# Fitting an antibody Fv to Wiskott-Aldrich syndrome protein

The site on human Wiskott-Aldrich syndrome protein is mostly helical, and its greasy side chains lie among acidic and polar ones. A binder has to bury the former without stranding the latter away from water or a partner. The structures and effects on binding described here all come from computation, not experiment.

Target: GHMSGFKHVSHVGWDPQNGFDVNNLDPDLRSLFSRAGISEAQLTDAETSKLIYDFIEDQGGLEAVRQEMRRQ

Starting Fv: VH: EVKLVESGEGLVKPGGSLKLSCAASGFEIFAYYLSWVRQTPEKRLDWVAYIKRLLGRKYYADTVKGRFTISRDNARNTLYLQMSSLKSEDTAMYYCTRGNPKHRDRNSSVWGTGTTVTVSS VL: DIVMTQSQKFMSTSVGDRVSVTCKASQNVGNKLAWYQQKSGQSPKVVIYSASNRASGVPDRFTGSGSGTDFTLTISNVQSEDLAEYFCHQLSSYSQTFGGGTKLEIK

Structure prediction before any mutation:
């Protein structure tokens, strides 16, 4: 399914079976995953990527994540 | 199977340092709230620190601020507690714990087996 | 810090009885309260979260109730394996705190 938590931005390329599309990531998502030490294998794992996607939605989408990254 | 196993036990003198490790298996640590909780010889439970999922914002009990540092290594799937300026009141069994992401709850739903820190002259 | 008080340090009961462990918070914590069971020689185990929800695998004879400042863990039809120390835990503030514990002995 699509990420409803990113209503003011384009789709982030998450898929329930395949996880994130690591070849076409939003630059800020790439930065988030790099800072968090998240591997490509974790990003493409169905269960692990769903936890990441749910976190992004719960934060209020990509813009909320961008704001939190600036505070760190 | 979800498991947490602490290590790094030690006997140290006041003012000393020690680093605890918590090896996690069965889940990816970056996706969960993780905490250190200690149990004193009197069996009192004291929360020590936690680290939030993903971005890893860190929080500390007032009694350990400036002396302890929580951190995680996602590649090794391991949580750490670096302790310095240790005091006798830091003597305890130290547990690492994990929250339940479905409940967005920081409660300690998974506990490790514990590792002992003794601070004595 | 929010002080969590378990006024009964020790309680004794019999198999089949009903027992209630109380916990009082020094200020309103809403429903941000958990209960833990710790058997001798073991790590604590969560039995109740969010004041009233049973954790997975916990028998339905365990019931959490209350909100705000007054909380109760009730064990109905007490079994011998319920011998343990029980702790409440507030998660309303950054500075989480635990109650002092209540040791339940089964006769």
């Amino acid at each position: 399914g699509h990420m409803s938590g990113f209503k003011h931005v384009s789709h982030v390329g998450w898929d329930p079976q395949n996880g994130f599309d690591v070849n076409n990531l939003d630059p800020d998502l790439r930065s988030l995953f790099s800072r968090a030490g998240i591997s490509e294998a974790q990003l493409t794992d169905a269960e692990t990527s769903k936890l990441i996607y749910d976190f992004i939605e719960d934060q209020g989408g990509l813009e909320a994540v961008r704001q939190e990254m600036r505070r760190q | 199977e979800v498991k947490l196993v602490e290590s790094g036990e030690g006997l140290v003198k006041p003012g000393g340092s020690l680093k605890l490790s918590c090896a996690a298996s069965g889940f990816e640590i970056f996706a969960y709230y993780l905490s250190w909780v200690r149990q004193t010889p009197e069996k009192r439970l004291d929360w020590v620190a936690y680290i939030k999922r993903l971005l890893g914002r860190k929080y500390y009990a007032d009694t350990v601020k400036g002396r302890f540092t929580i951190s995680r290594d996602n590649a090794r799937n391991t949580l750490y507690l670096q302790m310095s300026s240790l005091k006798s009141e830091d003597t305890a069994m130290y547990y690492c714990t994990r929250g339940n992401p479905k409940h967005r709850d920081r409660n300690s739903s998974v506990w490790g087996t514990g590792t002992t820190v003794t601070v004595s002259s | 810090d929010i002080v969590m008080t378990q006024s009964q340090k020790f309680m004794s009961t019999s198999v089949g009885d009903r027992v209630s462990v109380t916990c009082k918070a020094s200020q309103n914590v809403g429903n941000k309260l958990a209960w833990y069971q710790q058997k001798s020689g073991q790590s604590p185990k969560v039995v109740i979260y969010s004041a009233s929800n049973r954790a997975s695998g916990v028998p339905d004879r365990f019931t959490g109730s209350g909100s705000g400042t007054d909380f109760t863990l009730t064990i109905s039809n007490v079994q011998s394996e319920d011998l343990a120390e029980y702790f409440c835990h507030q998660l309303s503030s950054y500075s989480q705190t635990f109650g002092g514990g209540t040791k339940l002995e089964i006769k």

H: and L: mark the antibody's heavy and light chains, each numbered sequentially, and unprefixed residues belong to the target. At the start, H:Phe30, H:Ala31, H:Leu54 and H:Leu55 make nonpolar contacts, while H:Arg53, H:Arg57 and H:Arg104 pair with target acids. Each trial is built on the best design so far and compared with it.

Trial 1. H:p.Arg53Ala, in CDR-H2, leaves predicted affinity about the same. Alanine keeps the contact with Phe55 but gives up arginine's salt bridge to Asp58. New contacts nearby, including a hydrogen bond from H:Lys52 to Gln59, may compensate. The starting design stays.

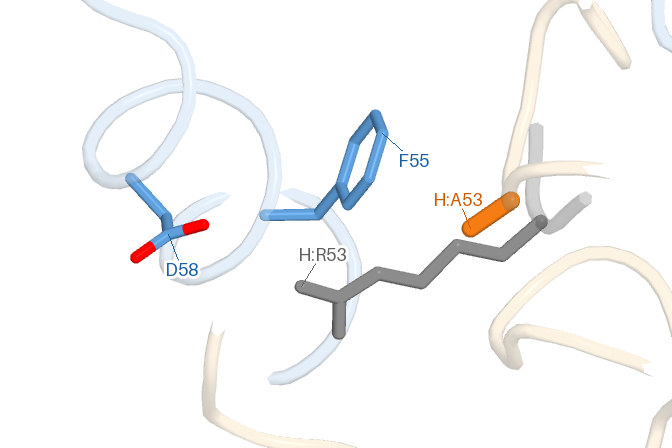
H:p.Arg53Ala beside Phe55 and Asp58, with the old side chain gray, the new one orange and target residues blue. In every panel, a dashed line is a polar contact in that particular model; some don't hold up in repeat predictions, and the text doesn't count them.

Trial 2. With H:p.Lys52Gln, also in CDR-H2, the design ranks about level. Lysine has no stable partner, and glutamine only grazes Glu68 and Gln72, so little seems to be exchanged. The swap is not kept.

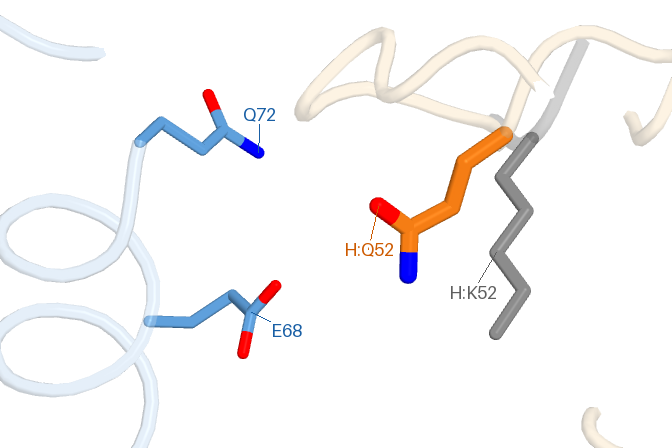
H:p.Lys52Gln with Glu68 and Gln72.

Trial 3. H:p.Phe30Asp, in CDR-H1, lowers predicted affinity. Phenylalanine rests against Ile38, Thr48 and Ile52, whereas the variant cannot be placed reliably on the target. A short carboxylate probably pays heavily for shedding water beside this largely nonpolar patch. H:Phe30 stays.

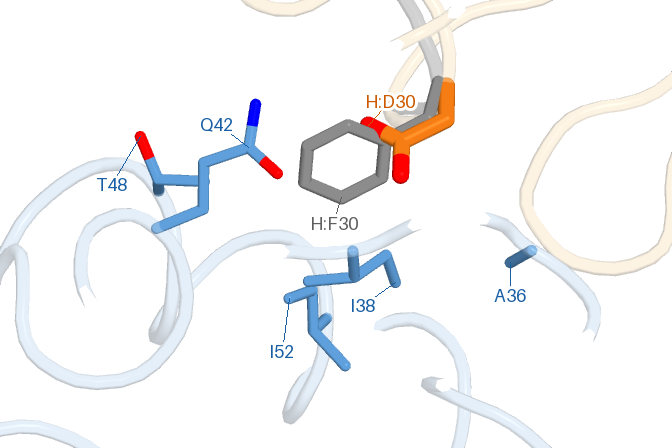
H:p.Phe30Asp laid onto the earlier design's pose, near Ile38, Thr48 and Ile52.

Trial 4. H:p.Leu54Ile, in CDR-H2, ranks far higher and becomes the best design so far. Isoleucine keeps leucine's contacts with Ile52 and Phe55 and adds Leu32, while framework H:Asn74 gains a hydrogen bond to the Gly37 backbone. The two side chains are isomers, so branching closer to the backbone presumably fits this hydrophobic surface better.

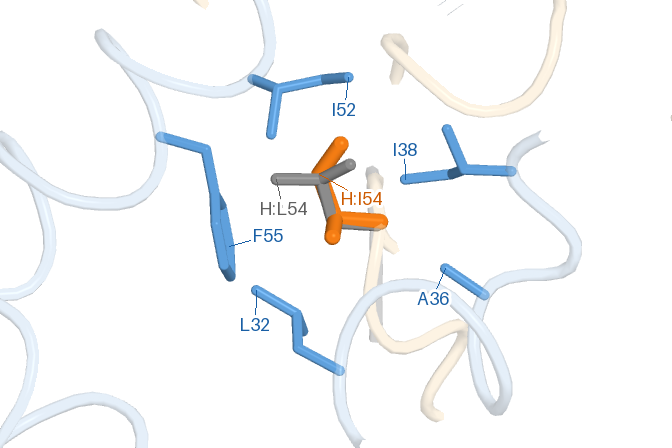
H:p.Leu54Ile among Leu32, Ile52 and Phe55.

Trial 5. Together, H:p.Phe30Lys, H:p.Ala31Leu, H:p.Lys52Gln and H:p.Lys102Gly raise predicted affinity, and all are carried forward. H:Lys30 trades ring packing for hydrogen bonds to Gln42 and the Gly37 backbone. H:Leu31 reaches Ile52 as well as Leu51, and H:Gln52 settles against Phe55. Position 102, in CDR-H3, has no lasting contact either way. The gain comes despite H:Arg53 losing its salt bridge, and no single swap can be credited.

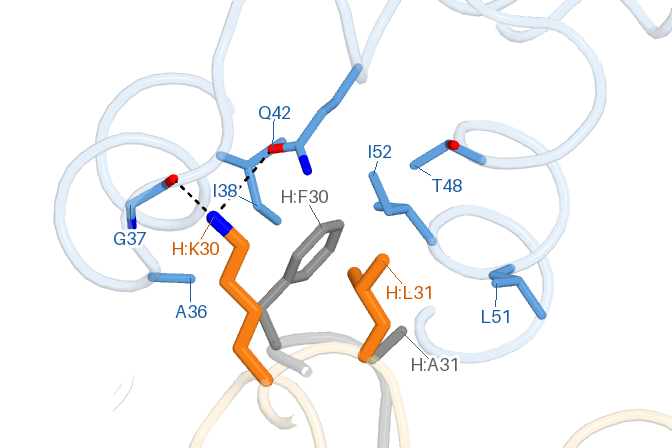
H:p.Phe30Lys and H:p.Ala31Leu with Gly37, Gln42, Leu51 and Ile52.

Trial 6. The combination of H:p.Leu31Trp, H:p.Ile54Gly, H:p.Arg57Tyr and H:p.Arg104Phe ranks far lower and is dropped. No dependable binding pose emerges. Glycine removes the side chain that covers Leu32, Ile38 and Phe55, and tryptophan may crowd Leu51 and Ile52. The other two aromatics cannot replace the arginines' salt bridges to Glu68 and Asp58. Any of these changes could contribute.

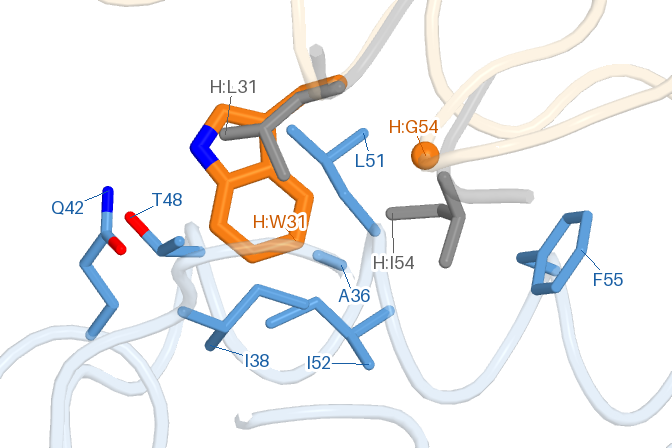
H:p.Leu31Trp and H:p.Ile54Gly laid onto the earlier design's pose, near Ile38, Leu51, Ile52 and Phe55.

Trial 7. Predicted affinity is far lower with H:p.Ile54Ser and H:p.Arg104His, and neither is kept. The variant's placement is uncertain. Small, polar serine is a poor substitute for isoleucine against Leu32, Ile38 and Phe55, and mostly neutral histidine is a weak partner for Asp58. The same two positions change in trial 6, so their effects remain entangled.

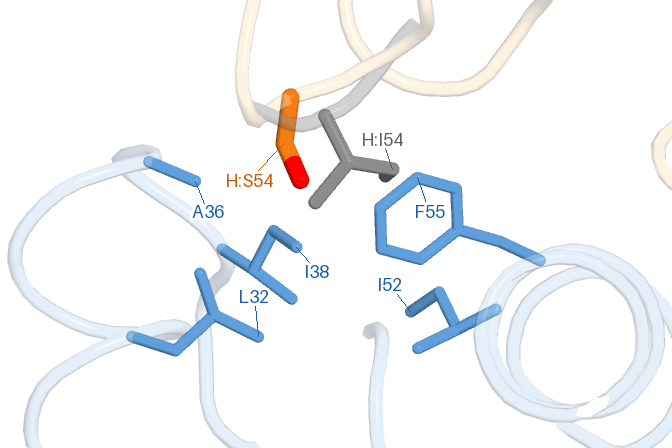
H:p.Ile54Ser with Leu32, Ile38 and Phe55.

Trial 8. H:p.Lys30Leu, H:p.Tyr33His, H:p.Gln52Phe and H:p.Pro101Glu jointly rank lower and are set aside. H:Leu30 lies against Ala36 and Ile38 but lacks lysine's hydrogen bonds. H:His33 loses a faint contact with Gln59, and H:Phe52 meets Phe55 as glutamine does. In CDR-H3, glutamate only brushes Leu51, which proline packs against. The lost hydrogen bonds and a charge beside leucine are both plausible costs.

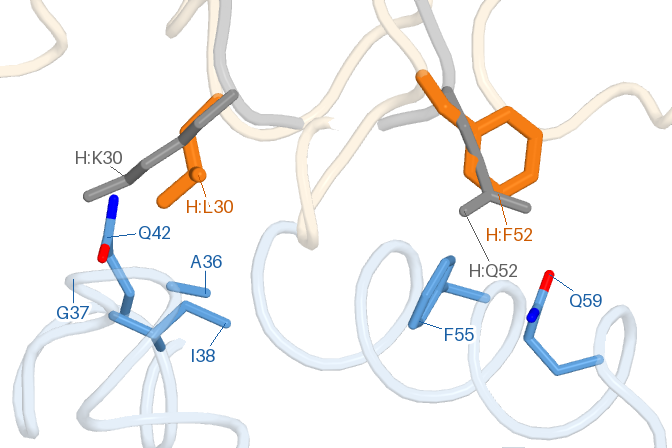
H:p.Lys30Leu and H:p.Gln52Phe with Ala36, Gly37, Ile38, Gln42 and Phe55.

Trial 9. Pairing H:p.Lys30Tyr with H:p.Ile54Leu makes predicted affinity far lower, so both are discarded. Tyrosine contacts Ala36 and Ile38 and still bonds to Gln42, but misses the Gly37 backbone. Leucine keeps Phe55 and picks up Ile52 while losing Leu32 and Ile38. H:Glu28 also lets go of Gln42, and H:Tyr32 of Leu51. Given trial 4, the return to leucine probably explains part of the fall.

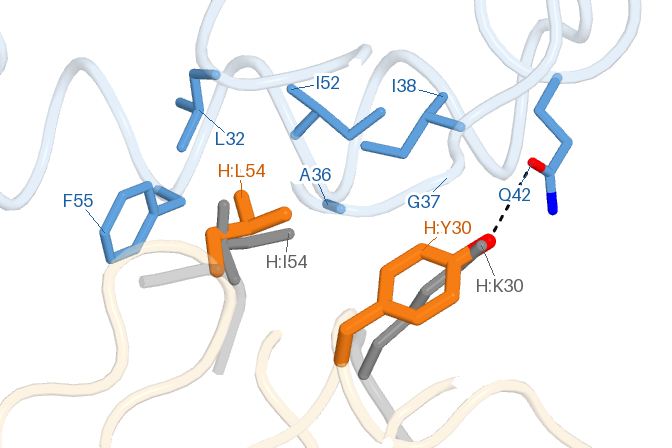
H:p.Lys30Tyr and H:p.Ile54Leu with Leu32, Gly37, Ile38, Gln42 and Phe55.

Trial 10. H:p.Arg53Ala, on the current background, ranks higher and is adopted. Arginine here touches Phe55 and bonds to the Leu51 backbone, while alanine hardly reaches Phe55. The gains lie elsewhere: H:Pro101 meets Phe55, H:Tyr33 bonds to Gln59, and H:Arg106 replaces H:Arg104 as the partner of Asp58. Trimming the side chain may let CDR-H3 settle. Unlike in trial 1, H:Arg53 has no salt bridge to lose, which could explain the different outcome.

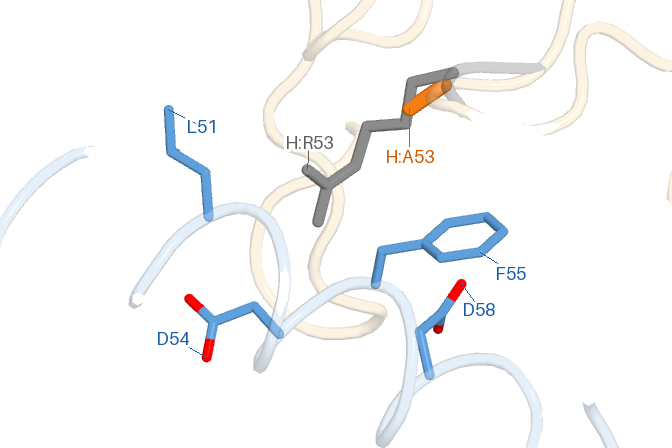
H:p.Arg53Ala with Leu51, Phe55 and Asp58.

Trial 11. H:p.Ser108Phe, in CDR-H3, makes no clear difference to predicted affinity. Neither side chain engages the target, so the ring apparently has nothing there to bury. The best design so far stands.

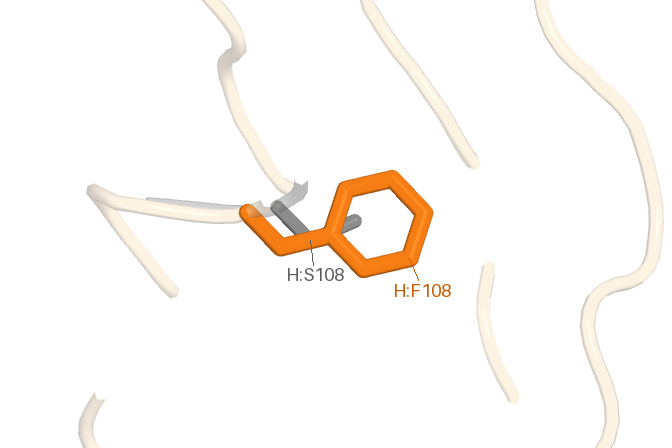
H:p.Ser108Phe, with no target residue close enough to draw.

Trial 12. L:p.Leu33Val, in CDR-L1, ranks much as before and is not retained. This conservative swap lies away from the interface, and neither residue holds a target contact.

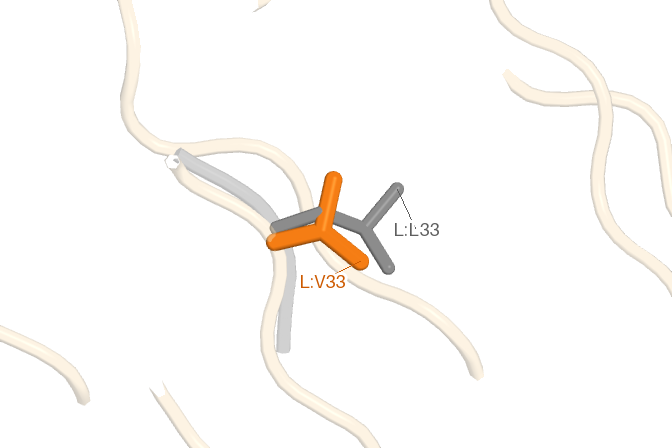
L:p.Leu33Val, with no target residue within drawing range.

Trial 13. With H:p.Tyr33Ile and H:p.Ser108Phe, predicted affinity is higher, and both go forward. Neither new residue has a persistent target contact, and H:Tyr33 and H:Gln52 lose their hydrogen bonds to Gln59. However, H:Leu55 adds packing against Met69 and a backbone hydrogen bond to Gln72. Since H:p.Ser108Phe alone is neutral, the CDR-H1 swap is the likelier cause, perhaps by letting CDR-H2 shift.

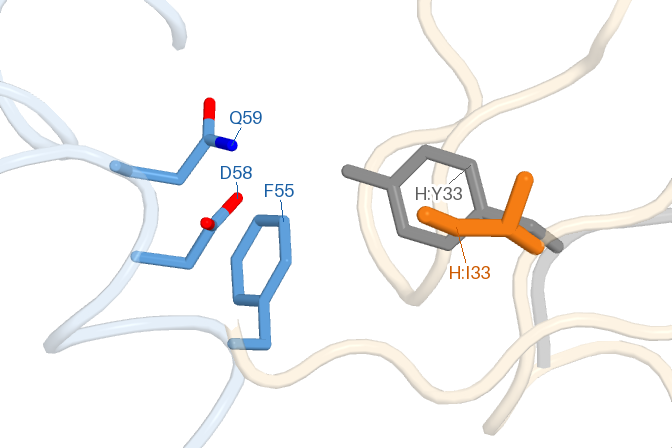
H:p.Tyr33Ile near Phe55, Asp58 and Gln59.

Trial 14. H:p.Leu55Pro, in CDR-H2, ranks far lower and is rejected. Leucine spans Leu32, Phe55, Glu68 and Met69, and its backbone bonds to Gln72, whereas the proline variant finds no trustworthy pose. Proline has less reach, lacks a backbone NH and restricts the loop, any of which could spoil the fit.

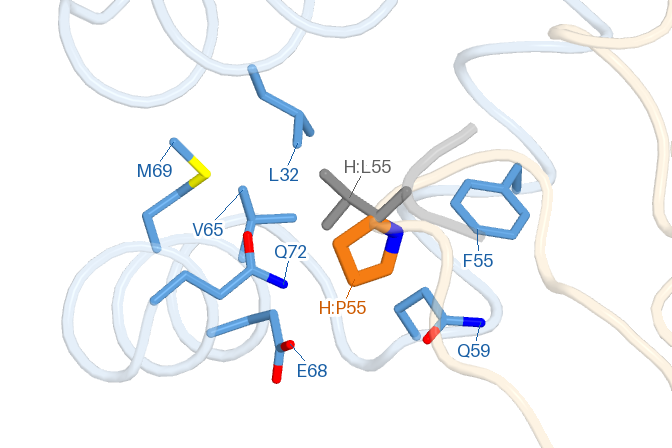
H:p.Leu55Pro among Leu32, Phe55, Glu68, Met69 and Gln72.

Trial 15. Predicted affinity is essentially unchanged by H:p.Arg104Tyr, in CDR-H3, and arginine stays. Its salt bridge, by now with Glu57, disappears, and tyrosine finds no regular partner. H:Gln52 gains a hydrogen bond to Asp58. The salt bridge seems dispensable here, although that need not hold for the earlier pairing with Asp58.

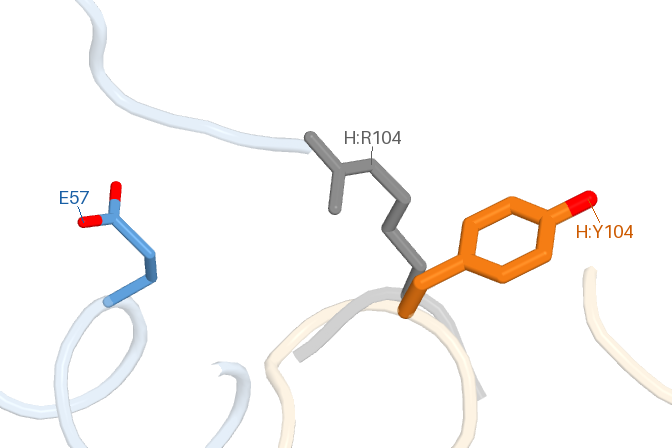
H:p.Arg104Tyr with Glu57.

Trial 16. H:p.Tyr32Ser, in CDR-H1, gives far lower predicted affinity and is not taken up. Tyrosine leans on Leu51, which serine fails to hold. H:Pro101 also loses Phe55, and H:Arg106 loses Asp58, despite new contacts from H:Gln52 and H:Ile54. The ring may therefore both cover Leu51 and brace CDR-H3.

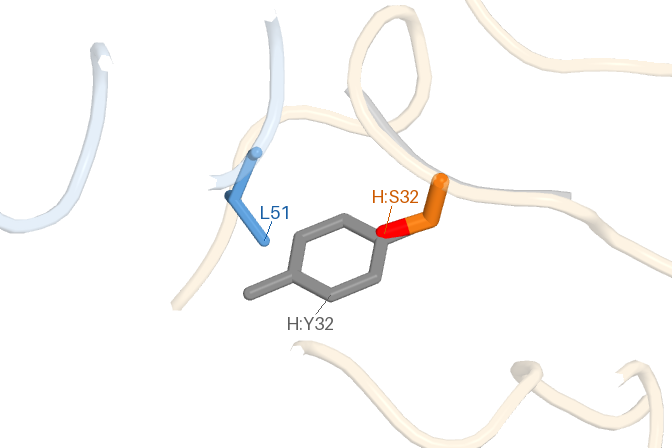
H:p.Tyr32Ser with Leu51.

Trial 17. H:p.Leu55Met with H:p.Arg104Tyr ranks about even, leaving the best design so far in place. Methionine reproduces leucine's packing, though without the backbone bond to Gln72. Tyrosine again forfeits Glu57, while H:Gln52 and H:His103 bond to Asp58. As the tyrosine swap is neutral alone, position 55 appears to accept another flexible hydrophobic side chain.

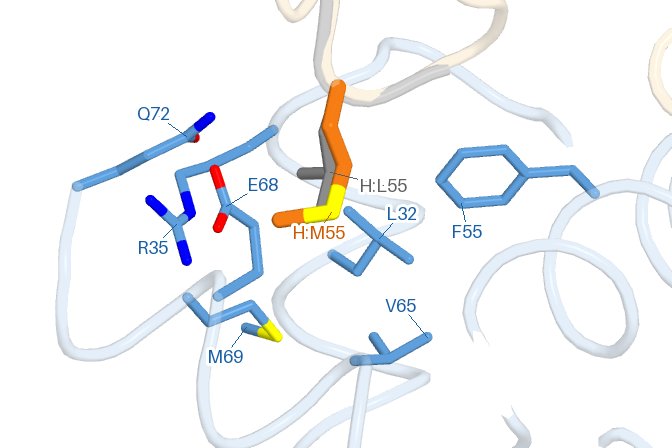
H:p.Leu55Met among Leu32, Phe55, Glu68, Met69 and Gln72.

The overall best is the design from trial 13, which ranks far higher than the start and has a confidently predicted interface. It carries H:p.Phe30Lys, H:p.Ala31Leu, H:p.Tyr33Ile, H:p.Lys52Gln, H:p.Arg53Ala, H:p.Leu54Ile, H:p.Lys102Gly and H:p.Ser108Phe.

Final Fv: VH: EVKLVESGEGLVKPGGSLKLSCAASGFEIKLYILSWVRQTPEKRLDWVAYIQAILGRKYYADTVKGRFTISRDNARNTLYLQMSSLKSEDTAMYYCTRGNPGHRDRNFSVWGTGTTVTVSS VL: DIVMTQSQKFMSTSVGDRVSVTCKASQNVGNKLAWYQQKSGQSPKVVIYSASNRASGVPDRFTGSGSGTDFTLTISNVQSEDLAEYFCHQLSSYSQTFGGGTKLEIK

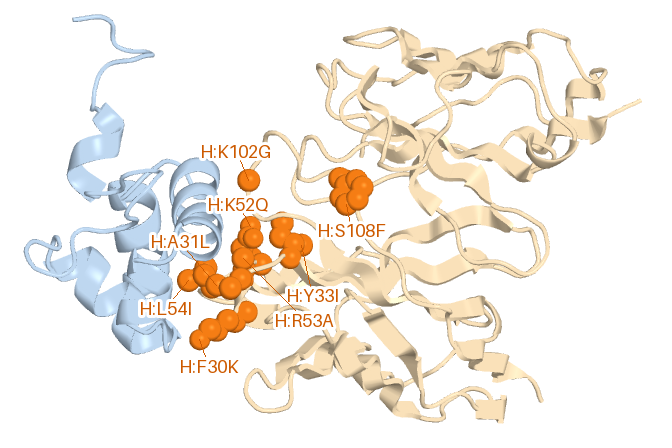
The whole final complex, with the target pale blue, the binder pale orange and side chains that differ from the start as orange spheres.

The predictions favor heavy-chain coverage of the target's hydrophobic surface. The best-supported choices are isoleucine at H:54 against Leu32, Ile38 and Phe55, leucine or methionine at H:55 reaching Met69, and tyrosine's ring at H:32 on Leu51. H:Leu31 and H:Pro101 extend that cover, though neither is tested alone. In this setting, alanine is preferred at H:53, and probably isoleucine over tyrosine at H:33.

Around the edge, the favored design offers polar partners: H:Lys30 for the Gly37 backbone, H:Glu28 for Gln42, H:Arg57 for Glu68 and H:Arg106 for Asp58. Their individual worth is unresolved, and H:Arg104's salt bridge to Glu57 appears optional. The predictions argue against aspartate at H:30, serine at H:32, proline at H:55 and, from combined swaps only, glycine or serine at H:54.